# Designing a minibinder against a DUF4276 family protein

The target is a DUF4276 family protein from Aquicella siphonis, possibly just one domain of it.

Target sequence: MKFYFLLEEYSMSLFLRDLLPRLFPTFIDEEHYSLRHHDGKEDLIGAIPPFIKGIASKFEVSVIIIHDQDNKDCVQLKAEIKQLCKHSTAPVFIPIPCRELEAWYLGDPEGFSSIYQEFDKVKKKNVFRRNPDDLIKPSKIIKDYVPSFSKTDAARNMGKIINTDKNKSKSFQYFIRELKKFVQKSIKIN

Starting binder, a 63-residue miniprotein: MFDPEKLKELLKEAEELIDSFPEGSSAKLMGEDVLNAFKKHELEEPDEDDVKEFIDYLKKKRQ

Predicted structure:
Amino acid sequence: MKFYFLLEEYSMSLFLRDLLPRLFPTFIDEEHYSLRHHDGKEDLIGAIPPFIKGIASKFEVSVIIIHDQDNKDCVQLKAEIKQLCKHSTAPVFIPIPCRELEAWYLGDPEGFSSIYQEFDKVKKKNVFRRNPDDLIKPSKIIKDYVPSFSKTDAARNMGKIINTDKNKSKSFQYFIRELKKFVQKSIKIN
Amino acid sequence: MFDPEKLKELLKEAEELIDSFPEGSSAKLMGEDVLNAFKKHELEEPDEDDVKEFIDYLKKKRQ
């Protein structure tokens, strides 16, 4: 059994590359799972049909499709992806993780402060004390207060250290829980 | 659309497109995975239209 992660953007690939070994210590990159990032929503959608018809219908694989979301596009995008996958014989998991990956980082403010000292000075501001899942564009908000913030740098570092047990983001707690369930269910077939 | 020579030509075109991607890139790795799956049709022969759809995706990706 091999797990394919089809990802809307590069940052999620970087984040998962270091997070997945922490969640599944026996997993080896490109042996037990493959991370395949795309250049946005349209690229991800375009890649799904040839992937389903080529790989997911012919081999023992399980597929995780992770897309970024906003309020409106999220519902339509998930429905479209489910339709593209409706004839897949492989198990498909389409988590609804968060508005942006950065909401998950803000769910662990102490961890995020350890990467960006500039954030330690502003983490008590009202905007960062709110529920991170309620922020519309957390990446933009972070950049306004933390000039050194970089999406790829943050993803690389937070994947290594983000607290998976205590995180204020309910969408992150959901993602971790449901991913573990999906993987466990798929492994017992293996 | 069960023309073996046409299918062979399409698979070669897909291979050439994939070869143009940077080594180690996500696009190249995914392209190689899908191409190899289409070539390995011991259980089910790939539909010519499915390979054309894959080629169209690869062309967009190269741009």

The site spans a helical stretch of the target from Asp43 to Lys58, strand residues Tyr4 and Leu35 to His37, and nearby loops. The binder faces it with its second and third helices. All structures and binding outcomes here come from computation, not experiment. Each mutant is built on, and compared with, the current lead, which is initially the starting binder.

## 1. Positions 1 and 38

What happens with Met1→Gly at the binder's N-terminus and Phe38→Tyr in helix 2?

Prediction: The mutant ranks better and becomes the current lead. Position 1 has no steady target contact in either form. Phe38 lies against target Lys53 and Gly54, while Tyr38 keeps only Gly54. Binder Ser26 also moves its hydrogen bond from the target's His37 backbone to Asp39. These contacts do not explain the gain, and neither mutation can be credited alone.

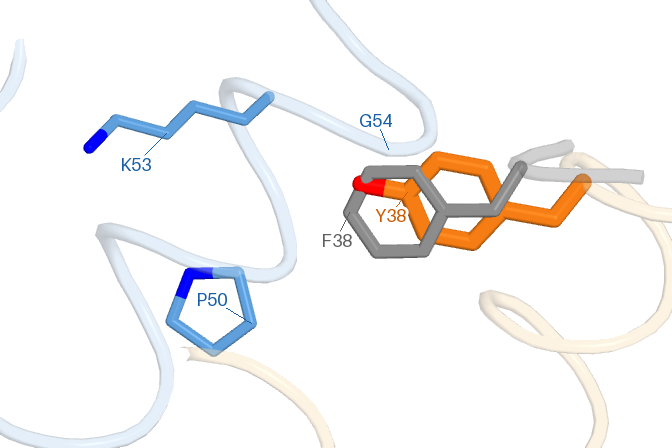
Phe38→Tyr beside target Pro50, Lys53 and Gly54, with the old side chain gray, the new one orange and target residues blue. These views use one predicted model apiece and draw its polar contacts as dashes; only those that persist from model to model count as bonds in the text.

## 2. Position 50

How does Asp50→Glu, in helix 3, fare?

Prediction: It is neutral, and the lead stands. Both acids rest against target Lys53, but the longer glutamate forms its salt bridge with Lys58 instead of Lys53. Trading one lysine partner for another is plausibly an even exchange.

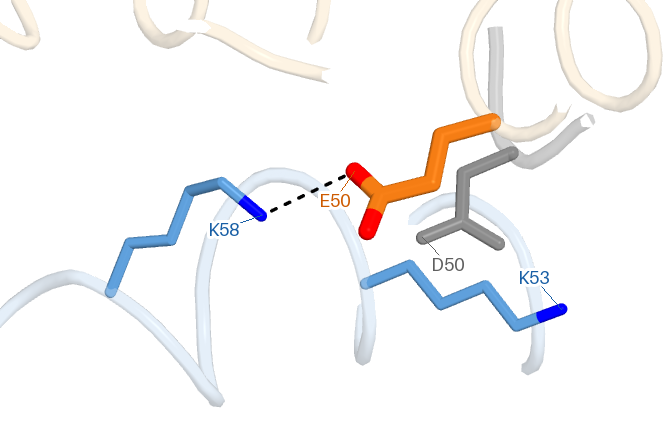
Asp50→Glu with target Lys53 and Lys58.

## 3. Position 26

What does Ser26→Asp do in helix 2?

Prediction: The mutant is a poorer predicted binder and is dropped. Ser26 touches target His37 and hydrogen-bonds to Asp39. Aspartate loses the Asp39 bond, although it touches Arg36 and hydrogen-bonds to both the backbone and side chain of His37. Placing a negative charge near the target's Asp39 may cost more than the new bonds return.

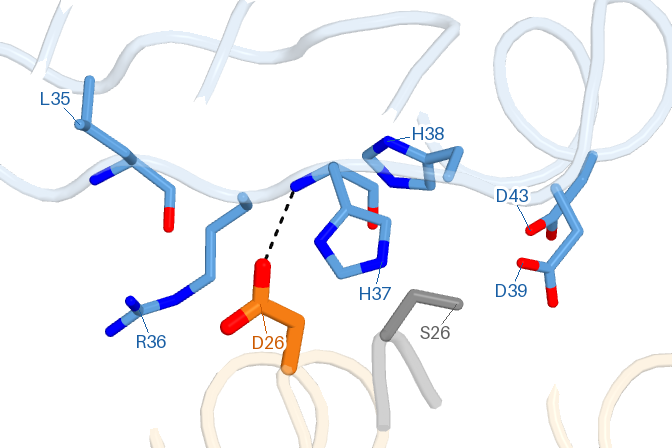
Ser26→Asp with target Leu35 through Asp39, and Asp43.

## 4. Position 44

What follows from Glu44→Gln in helix 2?

Prediction: The change is harmless but brings no gain, so it is not kept. Glu44 forms a salt bridge with target Lys58, whereas glutamine has no lasting contact. The bridge seems to contribute little, as is common for ion pairs exposed to water.

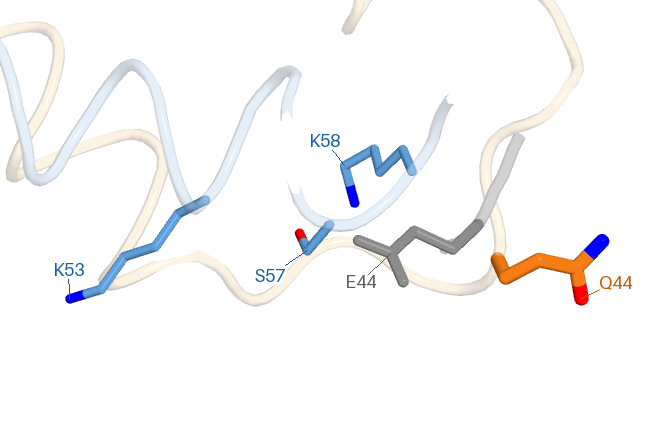
Glu44→Gln near target Lys53, Ser57 and Lys58.

## 5. Positions 30 and 43

How do Met30→Lys and Leu43→Ala, both in helix 2, perform together?

Prediction: The pair is deleterious, and the lead is unchanged. Met30 sits against target Ala47 and Phe51. Lysine leaves them for Arg36 and His38, adding a hydrogen bond to the His37 backbone and a salt bridge to target Asp43. Binder position 43 makes no steady contact either way. Lost hydrophobic packing is a likely cause, though the two mutations are not separated.

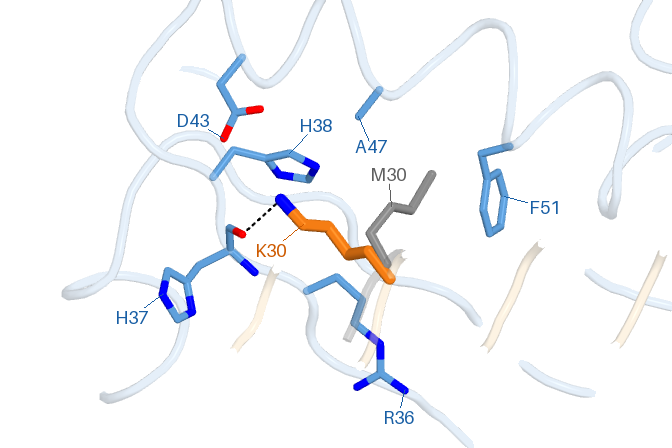
Met30→Lys among target Arg36, His37, His38, Asp43, Ala47 and Phe51.

## 6. Position 33

What is the effect of Asp33→Glu in helix 2?

Prediction: The mutant ranks far worse and is set aside. Both residues form a salt bridge with target Arg36. Glutamate also touches and hydrogen-bonds to Tyr4, but its extra methylene brings the carboxylate close to target Glu30. Repulsion between the two acids may explain why so conservative a change costs so much.

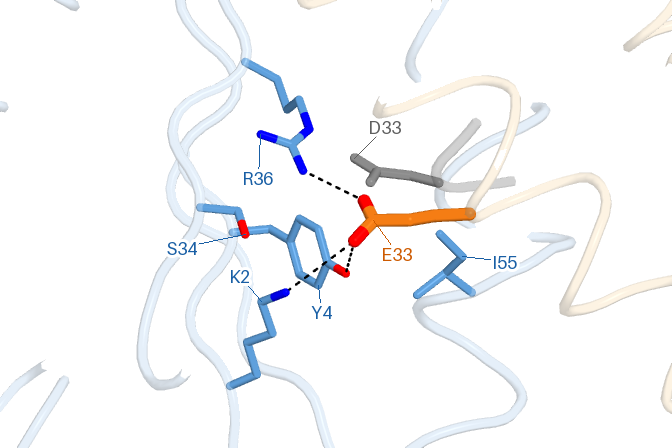
Asp33→Glu with target Lys2, Tyr4, Ser34, Arg36 and Ile55.

## 7. Positions 34 and 43

Where does a mutant with Val34→Phe and Leu43→Asp in helix 2 rank?

Prediction: It is inferior by the score, so the lead stays. Val34 touches target Ile55, and phenylalanine reaches Gly54 as well. Meanwhile, binder Tyr38 loses target Gly54 and binder Met30 loses Ala47, suggesting that the ring crowds its neighbours. The binder's new Asp43 makes no steady contact, but its share in the loss is unknown.

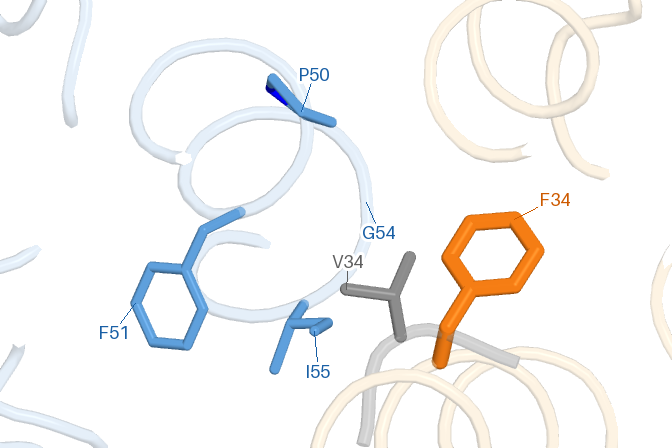
Val34→Phe against target Pro50, Phe51, Gly54 and Ile55.

## 8. Positions 43 and 44

What comes of combining Leu43→Gln and Glu44→Ile in helix 2?

Prediction: The combination is neutral and is not carried forward. Neither new side chain holds a target contact, and the salt bridge from binder Glu44 to target Lys58 disappears. As with Glu44→Gln, that bridge looks dispensable.

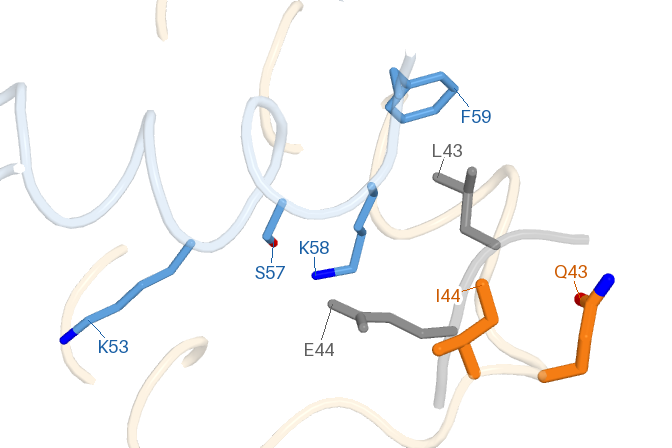
Leu43→Gln and Glu44→Ile near target Lys53, Ser57, Lys58 and Phe59.

## 9. Position 41

How does the binder respond to His41→Gln in helix 2?

Prediction: The mutation is beneficial, and this mutant becomes the current lead. Histidine has no steady partner on the target. Glutamine hydrogen-bonds to the Gly54 backbone and to Lys58, and lies against Lys58 and Phe59. Its flexible side chain, whose amide both donates and accepts hydrogen bonds, probably reaches groups that the ring cannot. The gain comes despite losing the salt bridge from binder Asp50 to target Lys53.

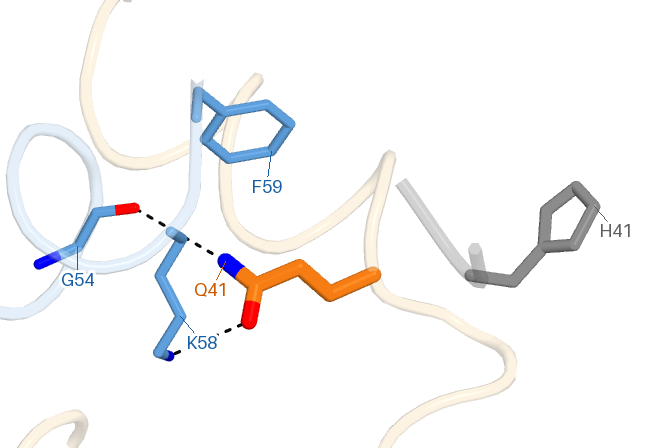
His41→Gln with target Gly54, Lys58 and Phe59.

## 10. Position 54

What does Phe54→Met in helix 3 bring?

Prediction: It is strongly harmful, and the lead is retained. Phe54 rests on target Pro50, which methionine only grazes. Binder Gln41 also loses its hydrogen bond to the target's Gly54 backbone. An aromatic ring offers a flat face for proline to stack on, and a flexible chain is probably a poor substitute even though it is hydrophobic.

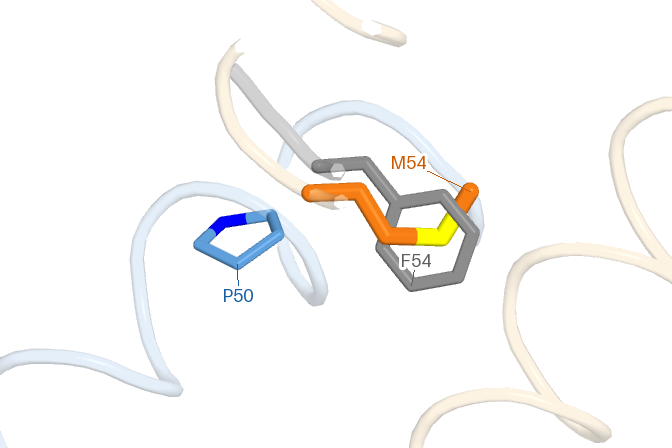
Phe54→Met beside target Pro50.

## 11. Positions 38 and 57

How do Tyr38→His in helix 2 and Tyr57→Trp in helix 3 compare with the lead?

Prediction: The mutant is a much poorer predicted binder and is discarded. Tyr38 sits on target Gly54, while the smaller histidine only brushes Lys53, Gly54 and Lys58. Trp57 covers target Gly46, Ala47 and Pro50, as tyrosine does. Binder Gln41 loses its Gly54 hydrogen bond and its contact with Phe59. Looser packing around target Gly54 could be responsible, but so could the bulk of tryptophan.

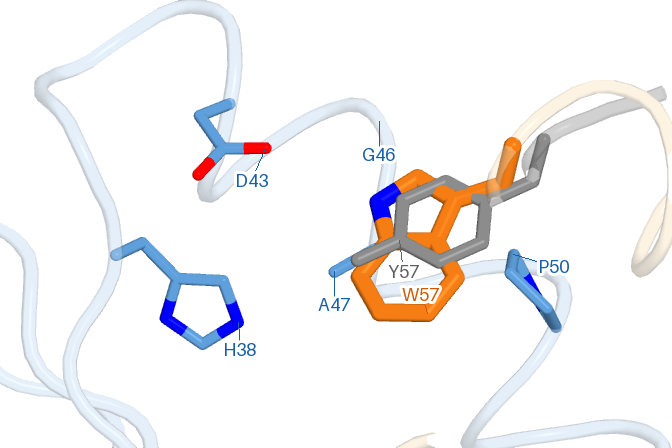
Tyr57→Trp with target His38, Asp43, Gly46, Ala47 and Pro50.

## 12. Position 40

What results from Lys40→Leu in helix 2?

Prediction: The mutant ranks about the same, leaving the lead in place. Lysine and leucine both lean on target Phe59. The contact presumably uses lysine's hydrocarbon stem, so the charge matters little.

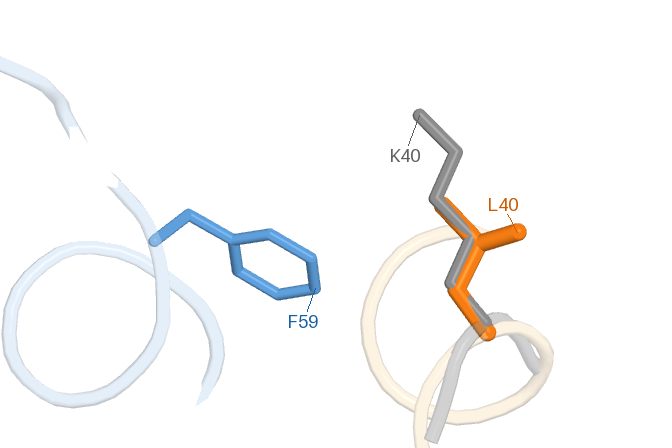
Lys40→Leu beside target Phe59.

## 13. Position 30

What happens with Met30→Tyr in helix 2?

Prediction: The mutant is superior by the score and takes over as the current lead. In the preceding lead, Met30 touches target Leu6, Arg36, His38 and Phe51. Tyrosine keeps His38 and Phe51, adds Ala47 and hydrogen-bonds to its backbone. Binder Val34 now reaches Phe51, and binder Tyr57 gains hydrogen bonds to target His38 and Asp43 while leaving Pro50. The ring seems to supply the hydrophobic packing that lysine gives up here, with a hydroxyl to anchor it.

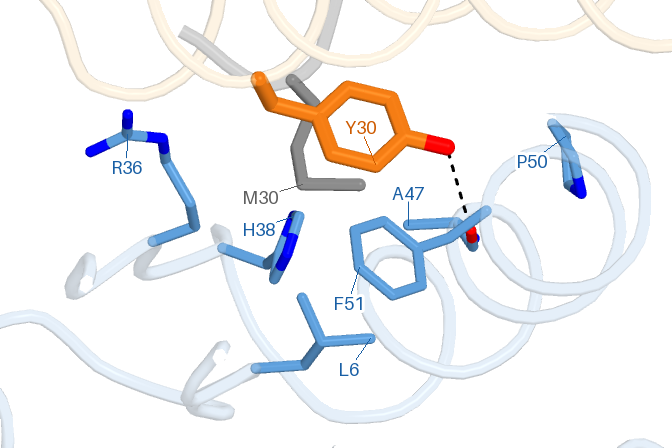
Met30→Tyr among target Leu6, Arg36, His38, Ala47, Pro50 and Phe51.

## 14. Position 40

How does Lys40→Ala in helix 2 turn out?

Prediction: It is harmless, with no advantage, so lysine stays. Even alanine touches target Phe59. Together with the leucine result, this suggests that neither length nor charge is important here.

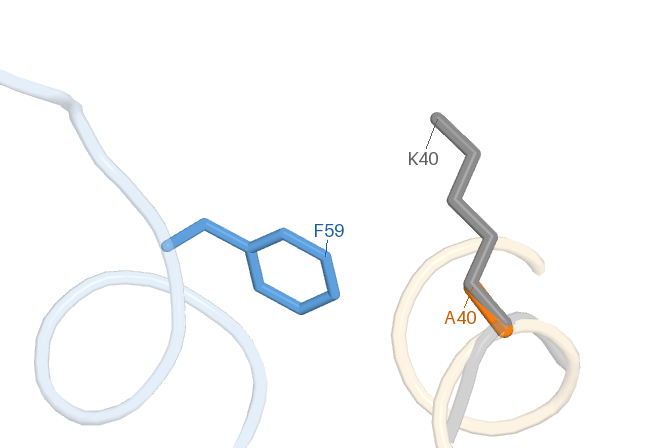
Lys40→Ala beside target Phe59.

## 15. Positions 53 and 54

What is the effect of pairing Glu53→Asn with Phe54→Met in helix 3?

Prediction: The pair is highly deleterious and is not adopted. Asparagine touches target Lys53 but cannot keep glutamate's salt bridge, and methionine has no steady hold on Pro50. The binder shifts: its Ser26 leaves target His37, and its Tyr30 moves from His38 toward Pro50. Phe54→Met is very costly alone in an earlier lead, so it may account for much of this loss.

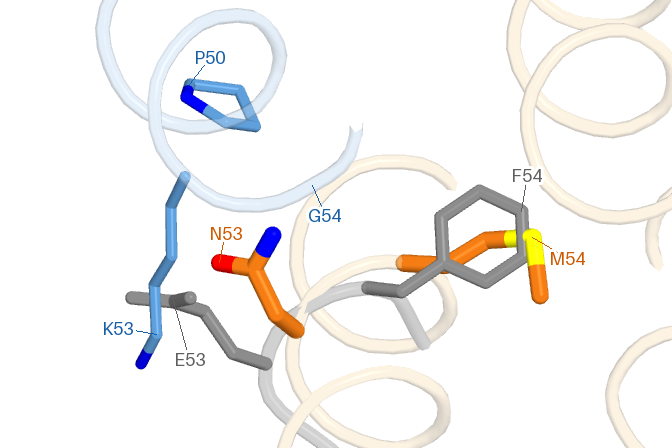
Glu53→Asn and Phe54→Met near target Pro50, Lys53 and Gly54, with the old binder laid onto the new pose.

## The final design

The best design is mutant 13, carrying Met1→Gly, Met30→Tyr, Phe38→Tyr and His41→Gln. It ranks far better than the starting binder, and its interface is predicted with confidence.

Final sequence: GFDPEKLKELLKEAEELIDSFPEGSSAKLYGEDVLNAYKKQELEEPDEDDVKEFIDYLKKKRQ

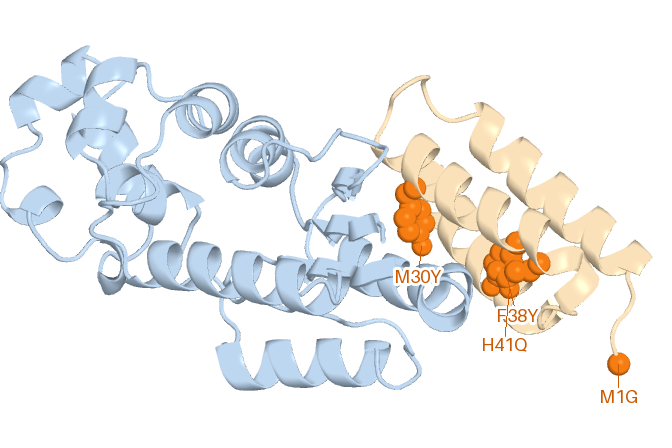
The final complex, with the target pale blue, the binder pale orange and side chains that differ from the start as orange spheres.

## What this target wants

The predictions favor aromatic side chains along the target's helix: binder Tyr30 against Ala47 and Phe51, and binder Phe54 on Pro50. Binder Tyr38 over Gly54 and Tyr57 over Gly46 and Ala47 complete this surface, although neither position is mutated alone.

Among the binder's polar residues, they favor glutamine at 41 for target Gly54 and Lys58, a short acid at 33 for Arg36, and serine over aspartate at 26 beside His37. Binder positions 40, 44 and 50 tolerate the replacements tried.

The predictions argue against methionine at binder position 54 and against acids that approach target Glu30 or Asp39. With less certainty, since each comes in a double mutant, they also disfavor Lys30, Phe34 and the pairing of His38 with Trp57 in the binder.